# Designing against MarR: substitutions at a helical surface

The surface the binder covers on MarR, a bacterial repressor linked to antibiotic resistance, is mostly helical. It has a greasy centre, an acidic edge and some basic and amide side chains around them. Every structure and every outcome below is computed from a modelled interface, not measured.

Target, MarR from Enterobacterales: MGDKTNVTETDFVDRLIQEWLDTVPTLDLSGLPVIARIVRMSHYISQFVDANFARYNLTIGEFEVLAALARNPDRQLSPKDLQEKILISSGGLSNRINRLENKKYIVRMPDPSDRRGVIVKITPAGRKLTLETVETHVAIEKALIQGLGAEDQDQLAELLKKLILSQKSQLNEKTKSA

Starting binder, a 69-residue minibinder: QKNLTPKQQHALFIKAFQKIFDIYHKNGFTDDLSPEEKAEVESLLDSLNPKDRKDMEERIKLMLQMGKQ

Predicted structure:
Amino acid sequence: MGDKTNVTETDFVDRLIQEWLDTVPTLDLSGLPVIARIVRMSHYISQFVDANFARYNLTIGEFEVLAALARNPDRQLSPKDLQEKILISSGGLSNRINRLENKKYIVRMPDPSDRRGVIVKITPAGRKLTLETVETHVAIEKALIQGLGAEDQDQLAELLKKLILSQKSQLNEKTKSA
Amino acid sequence: QKNLTPKQQHALFIKAFQKIFDIYHKNGFTDDLSPEEKAEVESLLDSLNPKDRKDMEERIKLMLQMGKQ
Repeated sequence: MGDKTNVTETDFVDRLIQEWLDTVPTLDLSGLPVIARIVRMSHYISQFVDANFARYNLTIGEFEVLAALARNPDRQLSPKDLQEKILISSGGLSNRINRLENKKYIVRMPDPSDRRGVIVKITPAGRKLTLETVETHVAIEKALIQGLGAEDQDQLAELLKKLILSQKSQLNEKTKSA
Repeated sequence: QKNLTPKQQHALFIKAFQKIFDIYHKNGFTDDLSPEEKAEVESLLDSLNPKDRKDMEERIKLMLQMGKQ
């Protein structure tokens, strides 16, 4: 059943590596095959994802807020809890909340357990938009990885997870050395 | 024979995107499509409402940008 992919073909990164080795033959380029490809795929992903959110008059940051609220059983969260649930943080949570409230996709309410705080709740219109948006969003994700067979998709996901988790291990190693 | 509901239009858009992406992916994200593939892309575009057709045409432009790199 194994799909024999044509991995012997060269891509942009293979050419980039050769150009650097021709220029500075002694460079240790061991990270480039992985990091450069992650960066290039991130660029493609961002183009399609941003275009998809624009279809709904949303930014990715606004969608992250809506999605976190829609996934929550009570469909409401404090801004502190929202910040913890956002996958891609670029700051500006207050501005995102303001824009979503102006669009009537969320409402602010006083937090009864915190006299200085608010609770953010998704509206029925916001939830409907979020569920429609997520369906096109996952279709884009599926399309972008379809060139890999299912086993390769699973392996890639596992390797990326390991790489992400290793950043915490790197932090723990620095703590021990200090 | 039925009129398309908003839910059916949404599903059609997703299906059209996946099929069009597959066609361009098979062709290295170039516009060098066979006559049959050109007809299939046009048929899929024609099946969409005007707003969704315009959206899909913009996505095709993104696919073609991938082929230039």

On the target, F48, A139, I140, A143 and L144 form the greasy part, E132 and E135 the acidic edge. R55 is basic, and Q47, N52 and Q146 offer polar groups. The binder's helix 1 brings H10, F13, I14, F17 and F21; its helix 3 brings D52, D55, R59, L62, M63, Q65 and M66. This starting design is the first reference, and each design is compared with the reference of its moment.

## F21Y and D52S

Might the F21Y, D52S variant be expected to bind the target more poorly?

Yes, poorer binding is predicted, and the reference stays. In helix 1, the binder's F21 packs on the target's F48, A143, L144 and Q146; in helix 3, D52 forms a salt bridge with the target's R55. The model gives no dependable placement for Y21 or S52. Serine has no charge to offer R55, which may be part of the loss, but the pair was changed together.

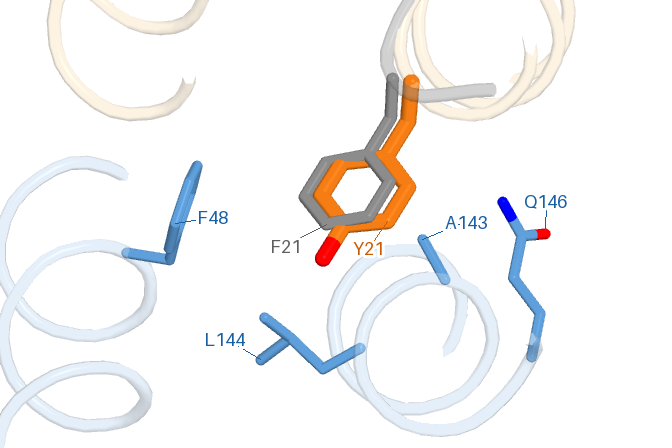
Close-up of F21Y, old side chain gray, new one orange, with the target's F48, A143, L144 and Q146 in blue. The close-ups each come from a single predicted structure, whose polar contacts are dashed; the text follows the consensus of the predictions, so the two can differ.

## D52M and L62E

Should I expect D52M with L62E to leave binding to the target intact, or change it?

Change it, for the worse, by prediction; the reference is kept. D52 holds its salt bridge to the target's R55, while L62, also in helix 3, packs on the target's Q47 and F48. Neither new side chain is placed reliably. A likely problem is glutamate's charge where leucine had met the aromatic F48, though D52M could equally contribute.

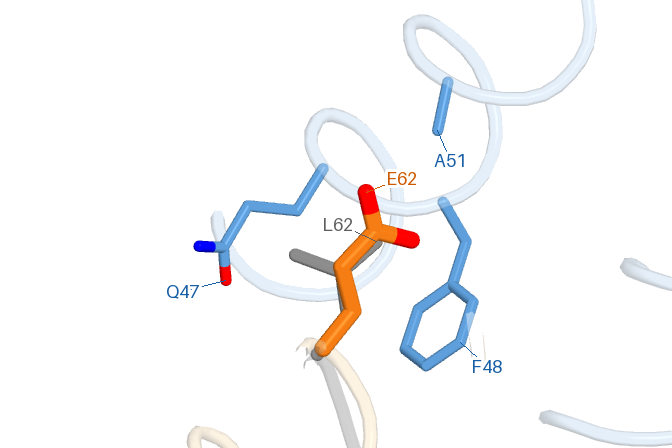
Close-up of L62E, laid onto the earlier design's pose, with the target's Q47, F48 and A51.

## H10Y and Q69K

I need a binder at least as good as the reference. Does the H10Y, Q69K variant clear that bar?

No, it is predicted to fall short, so the reference stands. H10, in helix 1, packs on the target's E132 and E135 and hydrogen-bonds to E135 and to the backbone of E132. Q69, in the end loop, has only slight contact with the target's R15, R40 and Y44. The new poses are uncertain. Lysine would add positive charge near R15 and R40, a plausible source of repulsion.

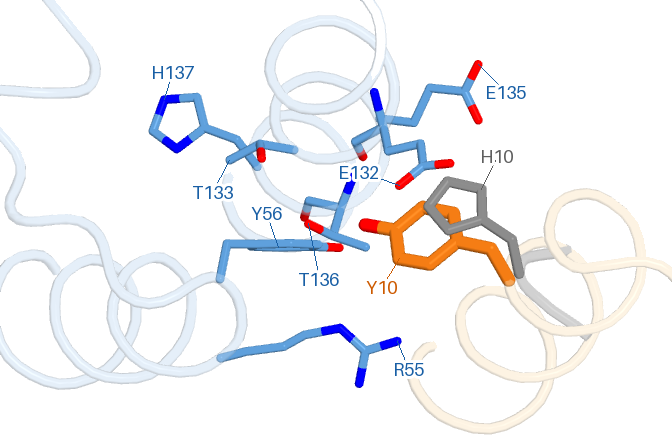
Close-up of H10Y, laid onto the earlier design's pose, with the target's R55, Y56, E132, T133, E135, T136 and H137.

## D22S and H25Q

Judge the D22S, H25Q variant: does binding to the target drop?

No, it climbs, and the predicted gain is large. This design becomes the reference, carrying S22 and Q25. Both positions lie in helix 1, where D22 had only grazed the target's Q146 and H25 had grazed Q146 and G147. Now S22 and Q25 each hydrogen-bond to Q146, while the binder's F21 gives up its packing there. Neutral polar side chains probably suit this amide, but the two substitutions are not separated.

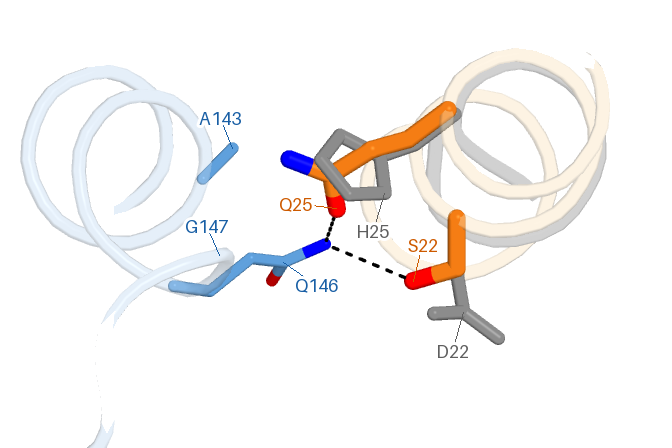
Close-up of H25Q and D22S, with the target's A143, Q146 and G147.

## D55E and R59H

Is D55E with R59H likely to make the binder stickier toward the target?

No, likely much less sticky, according to the model; the reference remains. In helix 3, D55 makes a salt bridge with the target's R55, and R59 packs on and hydrogen-bonds to the target's N52, with its positive charge close to R55. E55 only packs on R55, and H59 moves to F48 and A51. Glutamate keeps the negative charge but is longer, so the lost salt bridge may reflect a poorer fit.

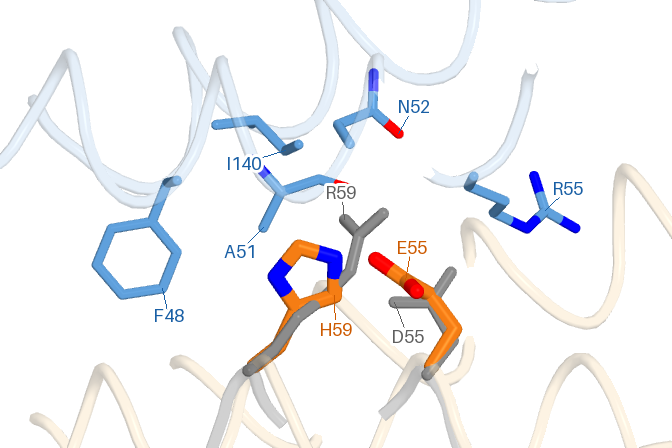
Close-up of R59H and D55E, with the target's F48, A51, N52, R55 and I140.

## D55E and R59K

If you tried D55E and R59K in the binder, what outcome for binding would you anticipate?

A decline is predicted, plain rather than large, and the reference holds. Again E55 packs on the target's R55 without the salt bridge that D55 made. K59 makes only slight contact with the target's F48, A51 and N52, losing R59's hydrogen bond to N52. The longer acid is common to both declines with D55E, so it is a suspect, but it never appears alone.

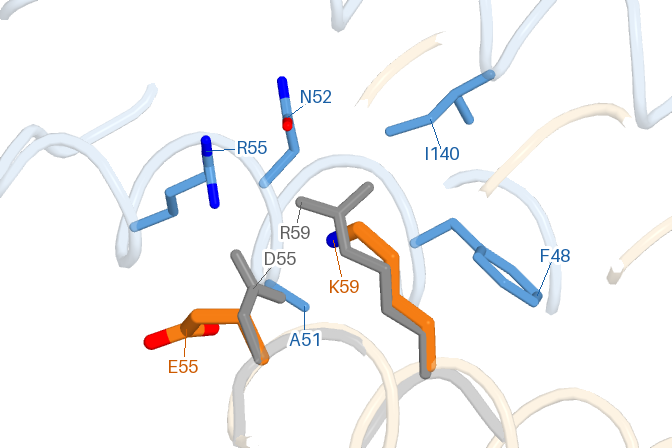
Close-up of R59K and D55E, with the target's F48, A51, N52, R55 and I140.

## I14F and L62F

Might the I14F, L62F variant be expected to bind the target more poorly?

Yes, far poorer binding is expected from the model, and the reference is unchanged. In helix 1, I14 packs on the target's E135 and T136; F14 packs on T136, A139 and I140 instead. F62 keeps L62's packing on Q47 and F48. Elsewhere, H10 loses E135 and gains Y56, F17 loses A143, Q25 packs on Q146, and R59 hydrogen-bonds to the backbone of A51. The bulkier ring at 14 may disturb its neighbours, though the contacts do not fully explain so large a drop.

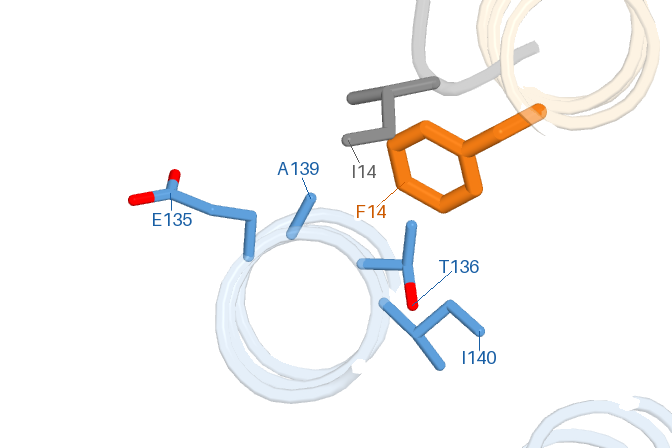
Close-up of I14F, with the target's E135, T136, A139 and I140.

## I14V and S22P

Should I expect I14V with S22P to leave binding to the target intact, or change it?

Change it, for the worse, the prediction says; the reference stays. V14 makes only slight contact with the target's T136 and A139, where I14 had packed on E135 and T136. P22 packs on Q146 but loses S22's hydrogen bond to it, and Q25 loses its own. H10 gains a hydrogen bond to Y56, and both H10 and F13 pack on T136. Proline's side chain cannot hydrogen-bond, which probably costs something at Q146.

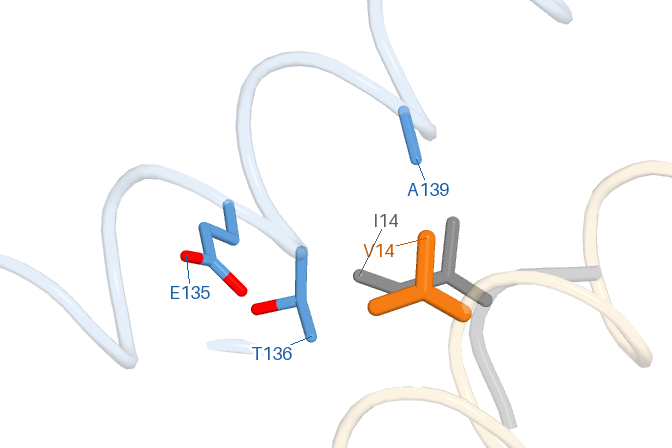
Close-up of I14V, with the target's E135, T136 and A139.

## H10E and Q18W

I need a binder at least as good as the reference. Does the H10E, Q18W variant clear that bar?

No, it falls far short in the prediction, and the reference is retained. H10 had packed on the target's E132 and E135. E10 turns to a salt bridge with R55, a hydrogen bond to Y56, and packing on Y56 and T136. In the same helix, Q18 had only brushed A139 and K142; W18 packs on K142, A143 and Q146. I14 loses E135, and R59 no longer sits close to R55. A negative charge beside the acidic E132 and E135 is a likely handicap, despite the new contacts.

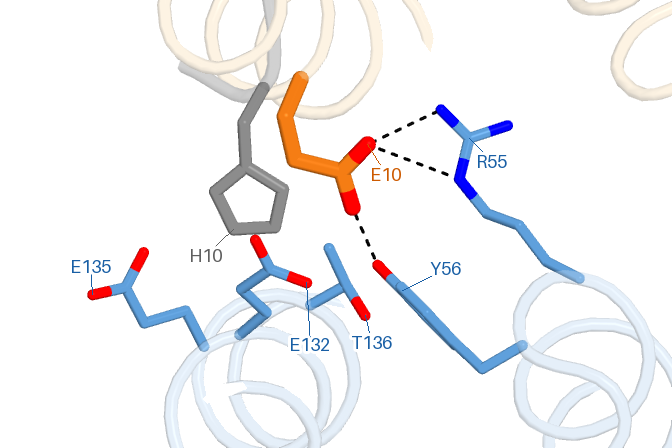
Close-up of H10E, with the target's R55, Y56, E132, E135 and T136.

## Q25H and Q69L

Judge the Q25H, Q69L variant: does binding to the target drop?

Yes, it is predicted to drop sharply; the reference stays. Q25 trades its hydrogen bond to the target's Q146 for H25's packing on G147. L69 goes from slight contact to packing on the target's F12 and R40, with its backbone hydrogen-bonding to R15 and to the backbone of F12. H10 leaves E132 and E135 for R55 and Y56, and I14 gains I140. Losing the polar match at Q146 may matter more than the added packing in the loop.

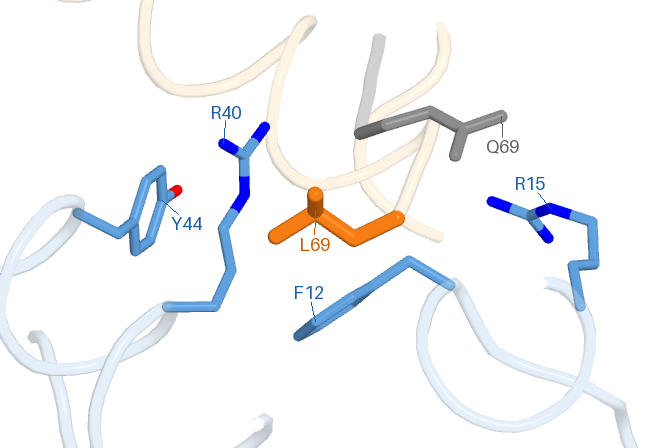
Close-up of Q69L, with the target's F12, R15, R40 and Y44.

## R59P and Q65N

Is R59P with Q65N likely to make the binder stickier toward the target?

Yes, likely stickier, in the model's estimate. This design is the new reference, adding P59 and N65. Yet R59's contacts with the target's N52 vanish, P59 only touches F48 lightly, and N65 has no steady contact where Q65 had hydrogen-bonded to Q47. D55 now also packs on R55, and Q69 packs on R40. Removing R59's positive charge from beside R55 may help, but K51 now comes close to R55, so the contacts explain the gain only weakly.

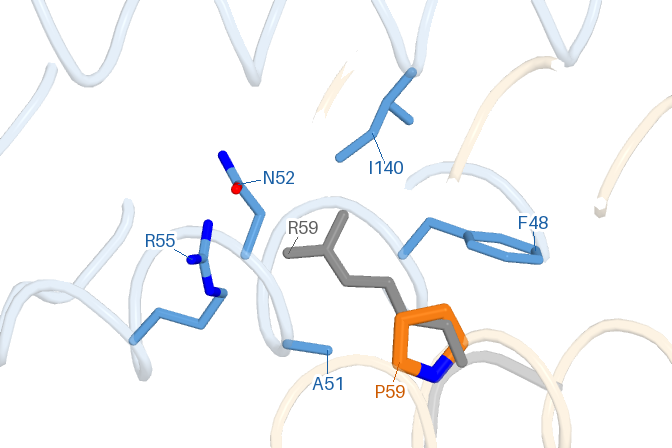
Close-up of R59P, with the target's F48, A51, N52, R55 and I140.

## F13H and M66Q

If you tried F13H and M66Q in the binder, what outcome for binding would you anticipate?

A large decline is predicted, so the reference stays. F13, in helix 1, packs on the target's R55; H13 still does, and adds a hydrogen bond to it. M66, in helix 3, packs on Y44 and F48, but Q66 keeps only Y44. Glutamine is more polar than methionine and probably a poorer partner for F48.

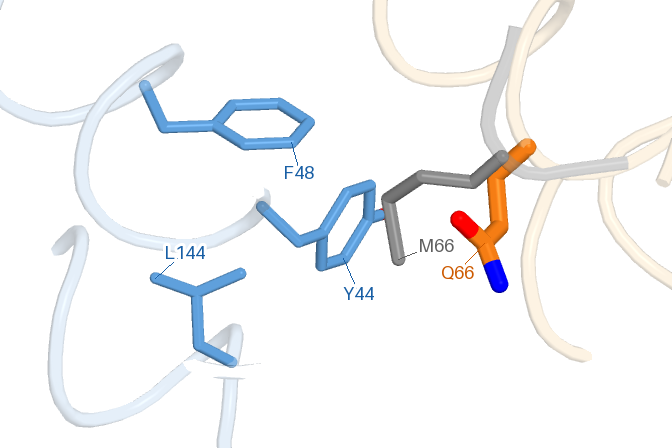
Close-up of M66Q, with the target's Y44, F48 and L144.

## Q18V and L62D

Might the Q18V, L62D variant be expected to bind the target more poorly?

Yes, much poorer binding is predicted; the reference holds. In the reference, Q18 packs on the target's A139 and L62 on Q47 and F48. The model is unsure where V18 and D62 go. Aspartate's charge is a poor substitute for a greasy side chain facing F48, which may explain part of the drop.

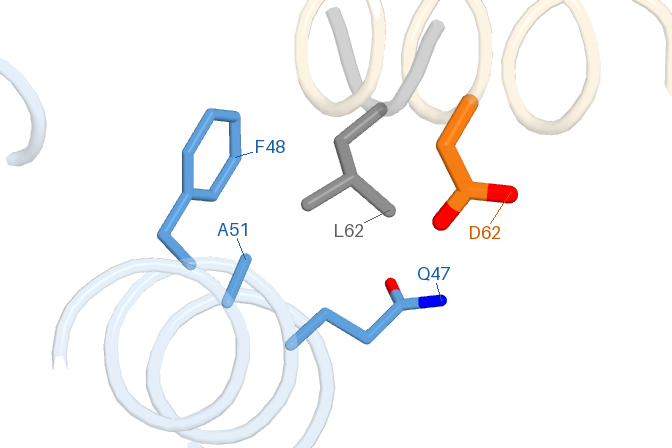
Close-up of L62D, laid onto the earlier design's pose, with the target's Q47, F48 and A51.

## Q18L and Q69V

Should I expect Q18L with Q69V to leave binding to the target intact, or change it?

Change it, for the worse, as predicted, and the reference is kept. L18 packs on the target's A139 just as Q18 does. The visible change is in the loop: Q69 packs on and hydrogen-bonds to R40, and its backbone hydrogen-bonds to R15, whereas V69 only skims R15. Valine's side chain cannot hydrogen-bond to R40, a probable cost.

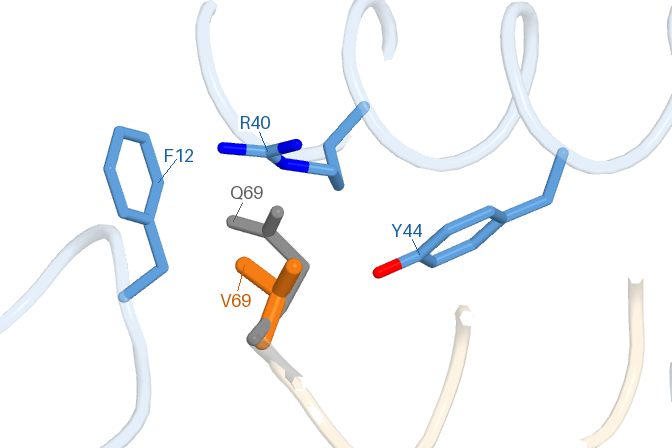
Close-up of Q69V, with the target's F12, R40 and Y44.

## F21I and M66K

I need a binder at least as good as the reference. Does the F21I, M66K variant clear that bar?

No, the prediction puts it far short, and the reference remains. F21 packs on the target's F48, A143 and L144, and M66 on Y44 and F48. Neither replacement has a trustworthy pose. Lysine brings a charge to a spot where methionine met aromatic rings, a likely penalty, though the loss of F21's own ring may also count.

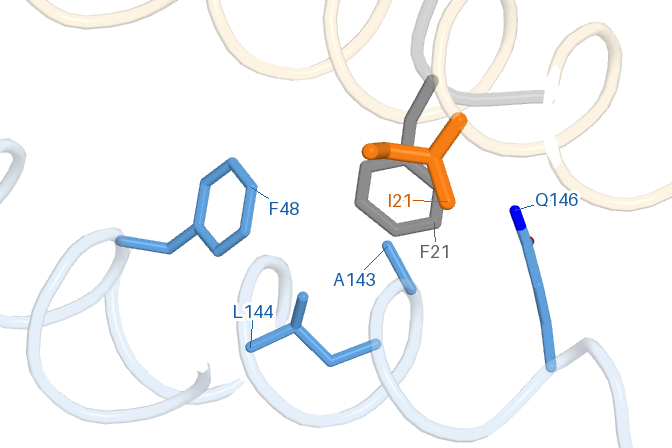
Close-up of F21I, with the target's F48, A143, L144 and Q146.

## F13H and L62E

Judge the F13H, L62E variant: does binding to the target drop?

Yes, a steep drop is predicted; the reference is unchanged. F13 packs on the target's R55, and L62 on Q47 and F48. This time the model places neither H13 nor E62 with confidence. Glutamate's charge beside F48 is again a reasonable suspect, but H13 cannot be cleared.

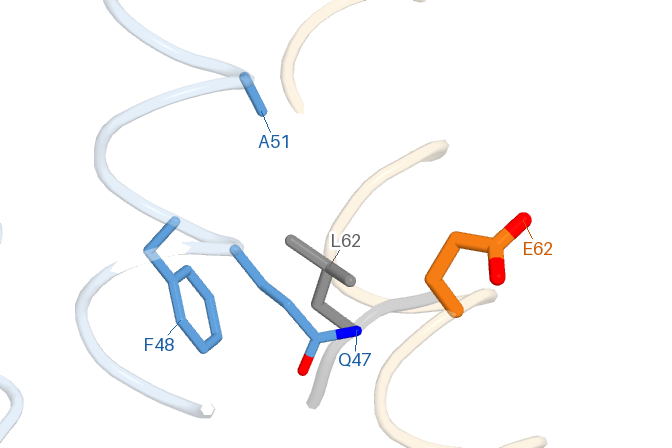
Close-up of L62E, laid onto the earlier design's pose, with the target's Q47, F48 and A51.

## H10R and P59F

Is H10R with P59F likely to make the binder stickier toward the target?

Yes, likely stickier, by prediction, and this design becomes the reference with R10 and F59. H10 had packed on and hydrogen-bonded at the target's E132 and E135; R10 forms salt bridges with both, and packs on them and T136. F59 replaces P59's slight touch on F48 with packing on F48, A51, N52, R55 and I140. I14 gains A139 as Q18 loses it. Arginine's positive charge suits the acidic edge, though F59 may deserve as much credit.

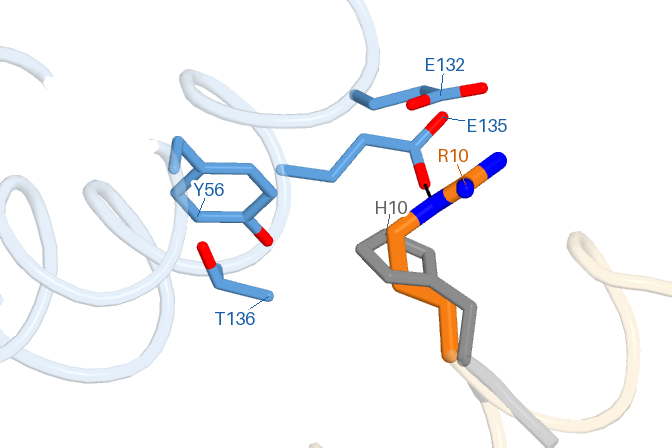
Close-up of H10R, with the target's Y56, E132, E135 and T136.

## The final design

The last reference is the overall best, predicted to bind far better than the start. It carries H10R, D22S, H25Q, R59F and Q65N.

Final binder: QKNLTPKQQRALFIKAFQKIFSIYQKNGFTDDLSPEEKAEVESLLDSLNPKDRKDMEEFIKLMLNMGKQ

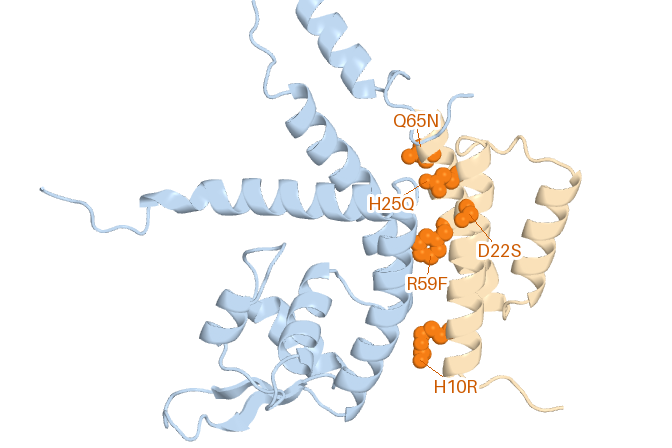
The whole final complex, target pale blue and binder pale orange, with side chains that differ from the start as orange spheres.

## What this target wants from a binder

The predictions favor a greasy core on the binder: F21, L62 and M66 around the target's F48, with F17 and M63 alongside, though those last two were never varied. Every replacement tried at 21, 62 or 66 came in a losing pair, including charged ones at 62 and 66. I14 also looks worth keeping, since neither a larger nor a smaller greasy side chain came through. F59 adds to this core.

At the acidic edge, position 10 favors positive charge facing E132 and E135; glutamate there is best avoided. Facing R55, D52 and D55 are the acids to keep, and even the longer glutamate at 55 appeared only in declines. F13 packs on R55 too, and histidine there never came through.

Near Q146, small or amide polar side chains, S22 and Q25, are favored over proline and histidine. In the loop, Q69 is safer than lysine, leucine or valine. Q18 is also best left alone, though its contacts do not show why.

Because substitutions came in pairs, these are leanings, not proofs. N65 in particular arrived alongside a change at 59 and makes no clear contact of its own.